# Stepwise mutation of a nanobody against holo-[acyl-carrier-protein] synthase

The target was holo-[acyl-carrier-protein] synthase from Candidatus Calescamantes bacterium.

Target sequence: MMVKGVGIDIIRISRVEKVYSTHGERFLKRVFSDEEIRYILRSEAKFLERVASTFSAKEAVFKTIGMKRPIIFREIEIIRKPFPSVRIYGHTKDEALRKGIHQIFVSISHDGDLCITIAIAVG

Starting nanobody, numbered sequentially along the chain: EVQLVESGGGLVQAGGSLRLSCVASGITIDDKLHAWYRQPPGNERDWVATIFFKNEYYADSVKGRFTVSRDNAKNTLYLQMNSLEPEDTATYYCWDFLNRIWGQGTLVTVSS

In silico complex, binder last:
Amino acid sequence: MMVKGVGIDIIRISRVEKVYSTHGERFLKRVFSDEEIRYILRSEAKFLERVASTFSAKEAVFKTIGMKRPIIFREIEIIRKPFPSVRIYGHTKDEALRKGIHQIFVSISHDGDLCITIAIAVG
Amino acid sequence: EVQLVESGGGLVQAGGSLRLSCVASGITIDDKLHAWYRQPPGNERDWVATIFFKNEYYADSVKGRFTVSRDNAKNTLYLQMNSLEPEDTATYYCWDFLNRIWGQGTLVTVSS
């Protein structure tokens, strides 16, 4: 098993709040799967944090693959139960497999206004 | 002034039904993100159901028994609760995600 890529993403929850306030619910529909929405909605207090951390995790995963095409957010799904894990679909999955990536790990942390995700792709 | 007001709570026997209403003023419910939460006595507030465009999302504990809906003409969010169980006893709250506003809550008591 070899490391095929590493991605890190840092995002401010306040920036995500501004995007959500500007674009509303259509932003959430475009970015997140139904299962991700369920996770995000379980706590009103953590809503923006969960939007931000899930969004940042998708960015970190995308960076591990090194695609030249723009990210397709709904093709990268972040699953939180029982542990943070990654499912990849569609063209994003095809590209990951072509590059010898068979699994991607994520670790997600936040403190105050910052969310940080590291992703490690292995083959 | 943005305000959400819940109503329709009460005492009901297990197996019964209730319909809760949440009337909004100062904002439109429209196709925006709104949710029902509940707070059982002595416990934290739990998510119940969310309506988001044409999609409905439910907590596992209520799926198949509760239905969230809205009437845009009346600017009102609804929660239809069927097959009520004693564990459904709680104060039910309406939540607007964009404005981050709660209603005052309506108490539902389910007796055995």

All structures and binding outcomes described here were predicted computationally, and none was measured.

(1) The first design combined p.Asp31Gln in CDR1 with p.Tyr57His in CDR2 and was expected to reduce affinity. Binder Asp31 had no stable contact, whereas Tyr57 had hydrogen-bonded to target Asp34 and rested against Asp34, Ile37 and Leu41. The smaller histidine may have covered this patch less well, but the variant could not be placed reliably. The starting nanobody remained the current lead.

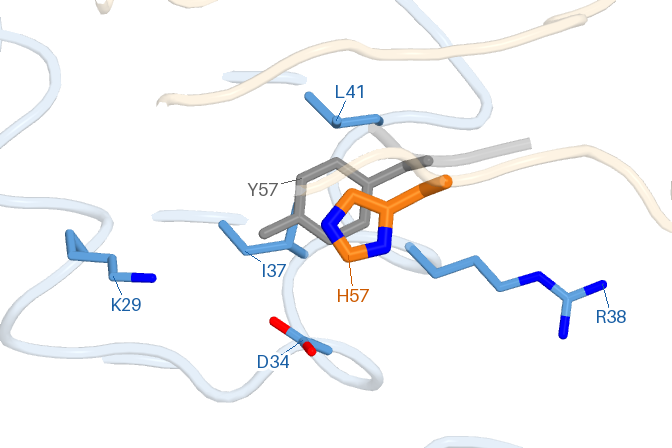
Mutation p.Tyr57His is shown with target Asp34, Ile37 and Leu41, with the old side chain gray, the new one orange and target residues blue. In every panel, a dashed line is a polar contact in that particular model; a bond that most other predictions lack is treated as absent in the text.

(2) With p.Phe52Glu in CDR2 and p.Phe97Tyr in CDR3, the design was superior by the score and became the current lead. Binder position 52 exchanged packing against target Glu25, Leu28 and Lys29 for a hydrogen bond to Tyr20. Binder Tyr97 preserved the ring contacts with target Leu41 and Phe47 and added a hydrogen bond to the Leu41 backbone, as its hydroxyl allows. These bonds may have outweighed the loss of binder Leu33's contacts with target Glu25 and the approach of binder Asp31 to that like-charged residue.

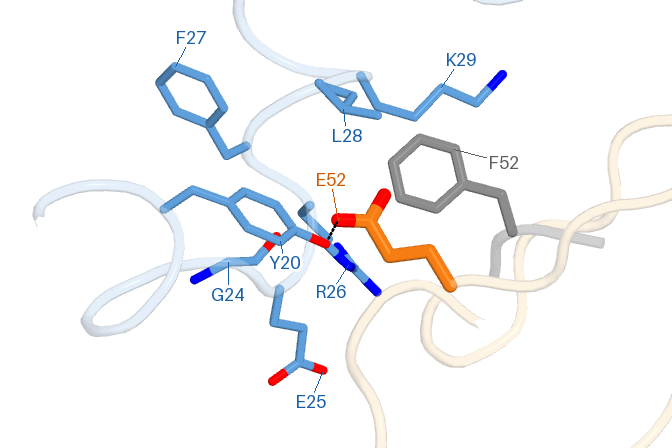
Mutation p.Phe52Glu is shown with target Tyr20, Glu25, Leu28 and Lys29.

(3) The pair p.Lys32His and p.Lys54Thr was expected to reduce affinity greatly and was discarded. Binder Lys32 had touched target Ser21 and hydrogen-bonded to its backbone, while binder Lys54 had no consistent partner. No dependable complex emerged, so the cause of the drop stayed unclear.

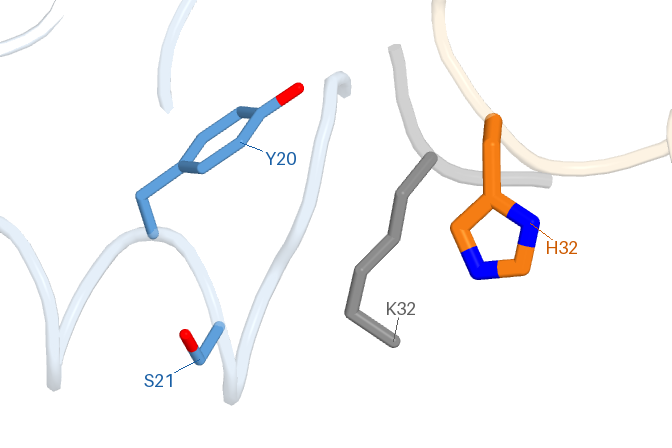
Mutation p.Lys32His is shown with target Tyr20 and Ser21.

(4) Introducing p.Phe53Pro and p.Lys54Thr gave a design inferior to the current lead by the score. Binder Phe53 had only grazed target Glu25 and Arg26, and binder Lys54 had no lasting contact to lose. The variant's placement was uncertain, and these sparse contacts did not explain the result.

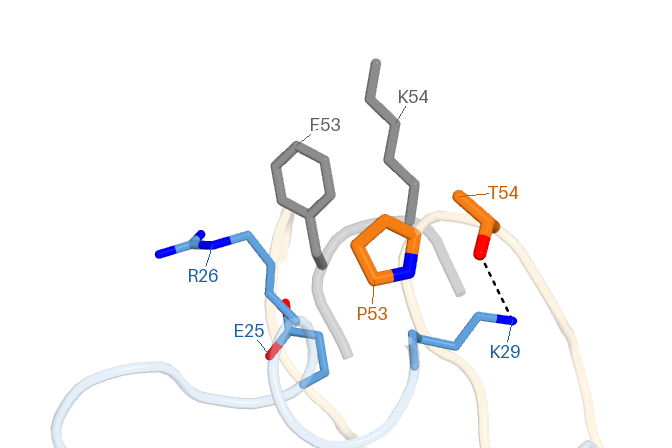
Mutations p.Phe53Pro and p.Lys54Thr are shown with target Glu25, Arg26 and Lys29.

(5) The combination of p.Thr28Ser, p.Glu52Met and p.Leu98Asp was far inferior by the score. Binder Thr28 had no stable contact, but Glu52 and Leu98 had both engaged target Tyr20, by a hydrogen bond and by packing respectively. Changing both together may have loosened that part of the interface, although no reliable structure was available to confirm it.

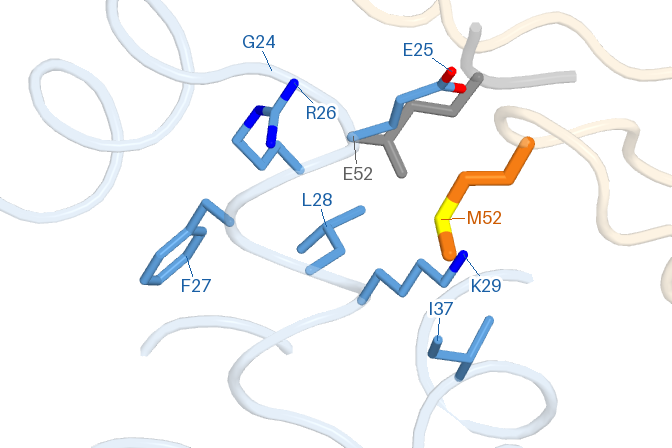
Mutation p.Glu52Met is shown with target Glu25, Leu28, Lys29 and Ile37.

(6) Together, p.Leu33Lys, p.Thr50Ser and p.Tyr57Phe were expected to reduce affinity sharply. All three original binder residues had touched target Leu41, and binder Leu33 had also met target Tyr20, Leu28 and Phe47. Bringing a charge to this largely nonpolar surface while removing the threonine's methyl group plausibly harmed packing. The binding orientation was unresolved, and the individual effects could not be separated.

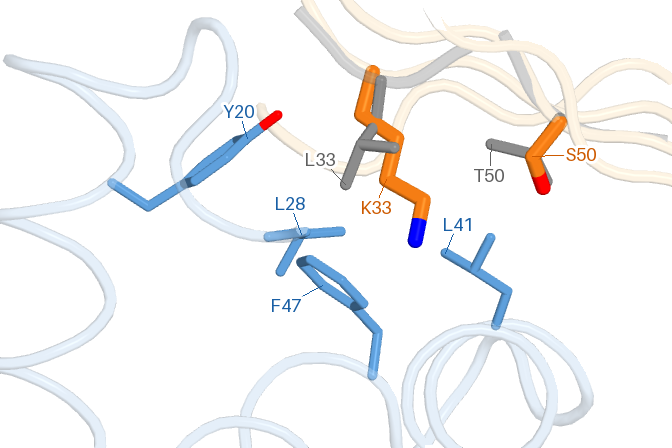
Mutations p.Leu33Lys and p.Thr50Ser are superimposed on the earlier design's pose, with target Tyr20, Leu28, Leu41 and Phe47.

(7) A design carrying p.Lys54Thr and p.Arg100Lys was markedly inferior by the score. Binder Lys54 had no regular partner, and Arg100 had only brushed target Glu17 and Leu48. Lysine conserved the charge at position 100, yet no convincing complex formed in the model. The contacts did not account for so large a decline.

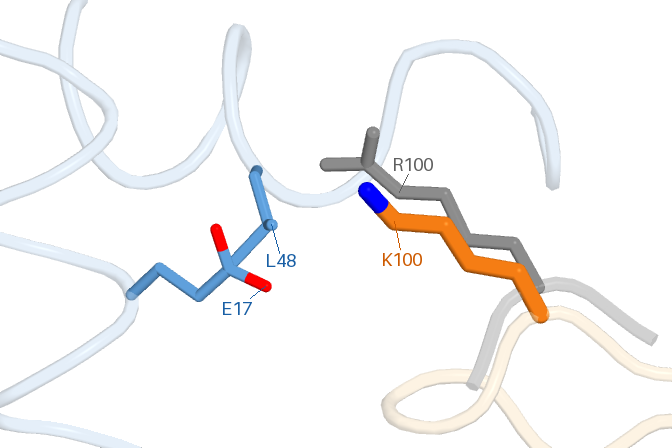
Mutation p.Arg100Lys is shown with target Glu17 and Leu48.

(8) For p.Glu52Lys with p.Tyr57Met, reduced affinity was expected. The mutations removed the binder carboxylate that had bonded to target Tyr20 and the ring that had lain against target Lys29, Ile37 and Leu41. Repulsion from target Lys29 and poorer packing were possible causes, but the new contacts could not be established.

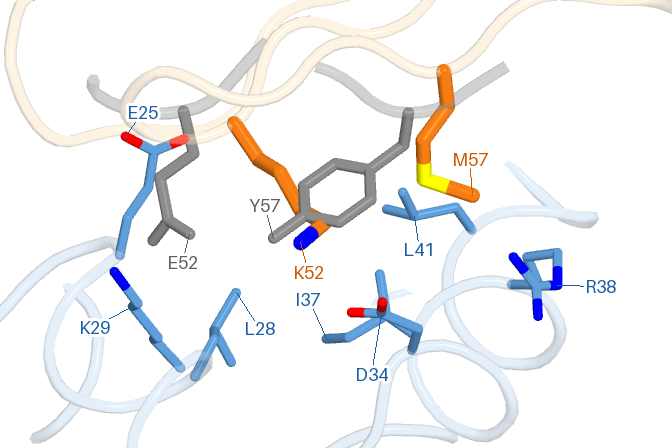
Mutations p.Glu52Lys and p.Tyr57Met are shown with target Glu25, Lys29, Ile37 and Leu41.

(9) Pairing p.Leu33Phe with p.Glu52Met was inferior by the score. Methionine could not reproduce the hydrogen bond from binder Glu52 to target Tyr20. Phenylalanine kept binder position 33 nonpolar but may have been too bulky among target Tyr20, Leu28, Leu41 and Phe47. With no trustworthy pose, this remained conjecture.

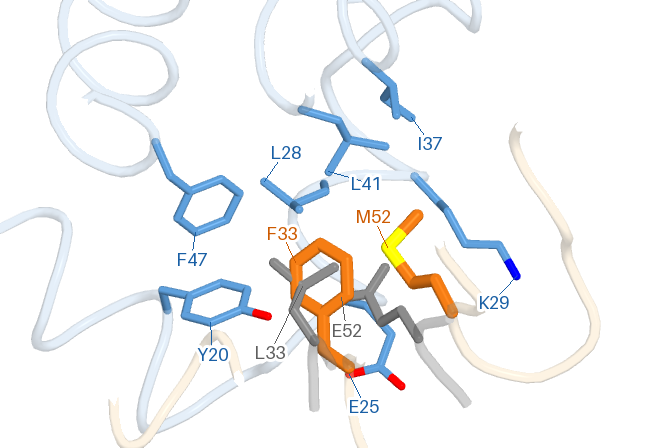
Mutations p.Glu52Met and p.Leu33Phe are shown with target Tyr20, Leu28, Leu41 and Phe47.

(10) Mutations p.Thr50Val and p.Tyr97Arg were expected to reduce affinity substantially. Binder Thr50 had touched target Leu41, and binder Tyr97 had covered target Leu41 and Phe47 while bonding to the Leu41 backbone. A flexible, charged arginine probably suited that surface less well than an aromatic ring. The variant had no well-defined position on the target, and the valine may also have contributed.

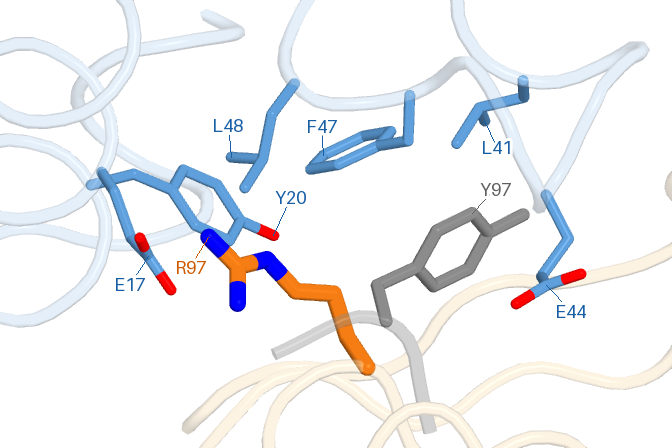
Mutation p.Tyr97Arg is shown with target Leu41, Glu44 and Phe47.

(11) The design with p.Leu33Asp and p.Glu52Leu was inferior by the score, leaving design 2 as the current lead. Aspartate placed a charge where binder Leu33 had met nonpolar target side chains, and leucine at binder position 52 could not hydrogen-bond to target Tyr20 through its side chain. Either change might have mattered, but the complex was too uncertain to tell.

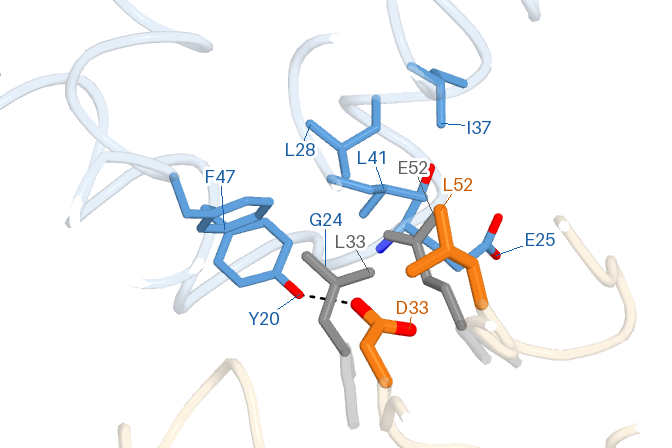
Mutations p.Leu33Asp and p.Glu52Leu are shown with target Tyr20, Glu25, Leu28 and Leu41.

(12) The set p.Asp31Asn, p.Glu52Met and p.Lys54Thr was expected to enhance affinity and was carried forward. Binder Asp31 had sat near the like charge of target Glu25, whereas the neutral asparagine hydrogen-bonded to the target backbone at His23, Glu25 and Arg26 and touched Gly24. Binder Met52 gave up the bond to target Tyr20 but packed against Glu25, Leu28, Lys29 and Ile37. Binder Thr54 made no stable contact, while neighboring Phe53 gained a backbone hydrogen bond to target Glu25. Removing two negative charges near that glutamate probably helped. Both p.Glu52Met and p.Lys54Thr had appeared in inferior designs, suggesting that the accompanying mutations mattered.

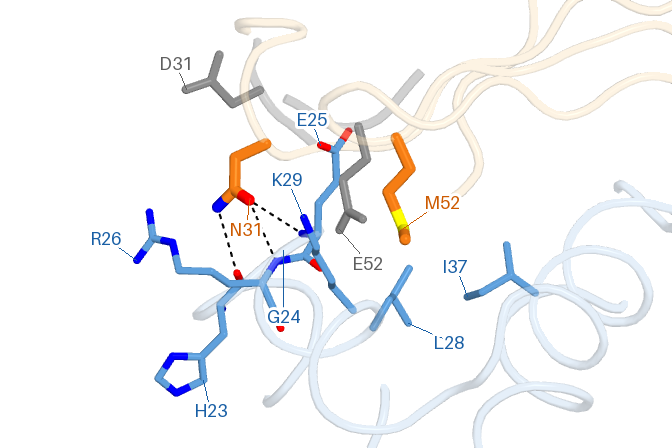
Mutations p.Glu52Met and p.Asp31Asn are shown with target His23, Glu25, Arg26, Leu28 and Lys29.

(13) Adding p.Lys32His, p.Phe53Pro and p.Asn55Ser produced a design superior by the score, which became the current lead. Binder His32 lost the lysine's contacts with target Tyr20, Ser21 and Gly24, binder Pro53 kept only packing against target Glu25, and binder Asn31 lost some backbone contacts. In return, binder Ser55 hydrogen-bonded to target Glu25 and Lys29, where asparagine had merely skimmed Asp34. The backbone of binder Thr54 also bonded to target Glu25. Proline and the small serine may together have shaped CDR2 around this glutamate, a benefit not seen when proline was tried in design 4.

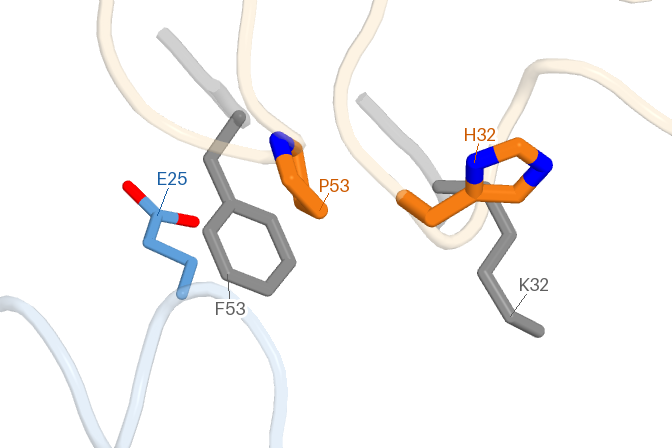
Mutations p.Phe53Pro and p.Lys32His are shown with target Glu25, with the old binder superimposed on the new pose.

(14) With p.Leu33Ile and p.Tyr57Val, a large reduction in affinity was expected, and neither mutation was kept. Binder Ile33 still met target Tyr20 and also reached Glu25. Binder Val57 retained target Arg38 and Leu41 but lost both Ile37 and the hydrogen-bonded Asp34, consistent with its short, nonpolar side chain. New interactions elsewhere, including a salt bridge from binder Asp60 to target Arg38, did not compensate. Loss of the tyrosine was the likelier cause, though it was not tested alone.

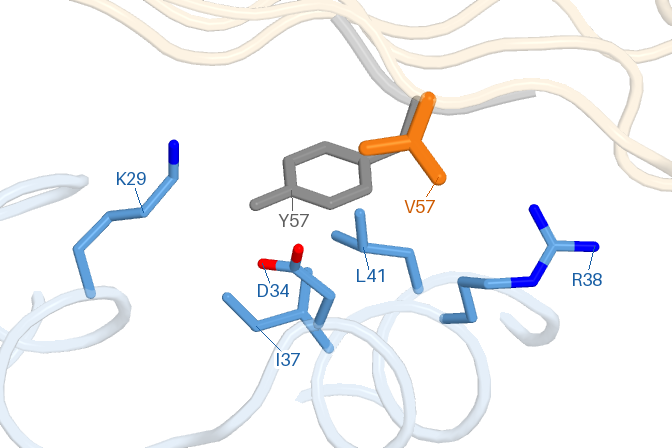
Mutation p.Tyr57Val is shown with target Asp34, Ile37, Arg38 and Leu41.

(15) The design combining p.Ser55Asn, p.Tyr97Phe and p.Leu98Phe was inferior to the current lead by the score. Binder Asn55 kept the hydrogen bond to target Lys29 but not the one to Glu25. The two phenylalanines packed as their predecessors had, position 97 against target Leu41 and Phe47 and position 98 against Ser21. The missing bond to target Glu25 was therefore the most visible candidate explanation.

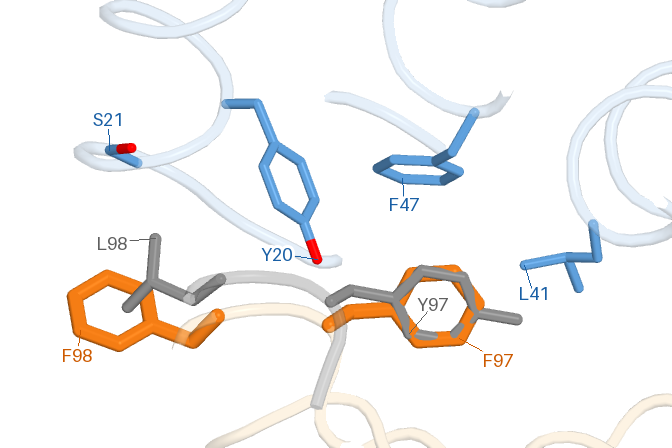
Mutations p.Tyr97Phe and p.Leu98Phe are shown with target Tyr20, Ser21, Leu41 and Phe47.

(16) The CDR3 mutations p.Leu98Asp and p.Arg100Lys were expected to enhance affinity and were retained. Binder Leu98 had rested on target Ser21, whereas aspartate packed against target Tyr20 and hydrogen-bonded to it. Binder Lys100 formed a salt bridge with target Glu17, replacing the arginine's marginal contact with Leu48. Binder Tyr97 also regained its bond to the target Leu41 backbone. Each mutation had earlier been part of a far inferior design, so these polar pairings probably depended on the surrounding sequence.

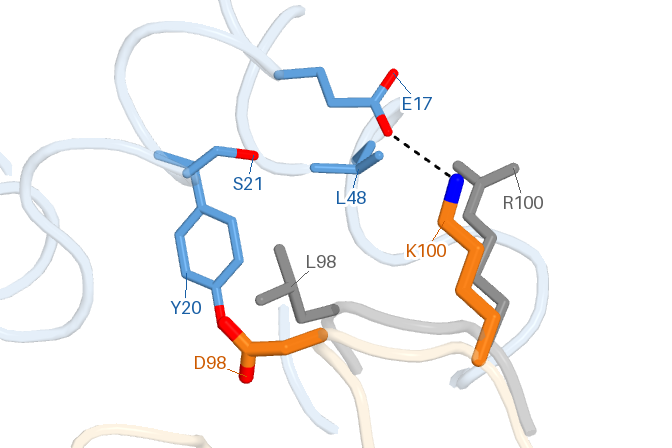
Mutations p.Leu98Asp and p.Arg100Lys are shown with target Glu17, Tyr20, Ser21 and Leu48.

Design 16 was the best overall. It was far superior to the starting nanobody by the score, and its interface was predicted with confidence.

Final sequence: EVQLVESGGGLVQAGGSLRLSCVASGITIDNHLHAWYRQPPGNERDWVATIMPTSEYYADSVKGRFTVSRDNAKNTLYLQMNSLEPEDTATYYCWDYDNKIWGQGTLVTVSS

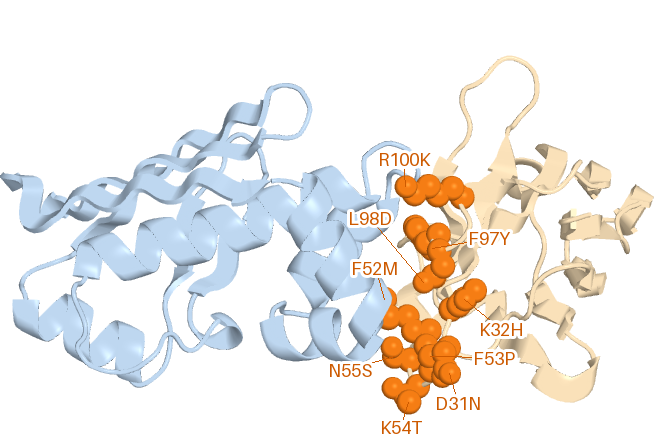
The whole final complex is shown with the target pale blue, the binder pale orange and side chains that differ from the start as orange spheres.

The predictions favored a binder that surrounded target Leu41 with uncharged, mostly aromatic side chains: Trp47, Thr50, Met52, Tyr57 and Tyr97. Tyrosine suited positions 57 and 97, where it combined packing with hydrogen bonds to target Asp34 and the Leu41 backbone respectively. Binder Tyr37, Trp95 and Trp102 packed against target Glu44 but, like binder Trp47, were never varied.

Around this core, the predictions favored matched polar partners. These were binder Thr54 and Ser55 for target Glu25, the same serine for target Lys29, binder Asp98 for target Tyr20, and binder Lys100 for target Glu17, along with neutral residues at binder positions 31 and 52. They disfavored every design that replaced binder Leu33, Thr50 or Tyr57, or put a charge at position 97. Because mutations always came in groups, these preferences applied to combinations, and several mutations from inferior designs ended up in the best one.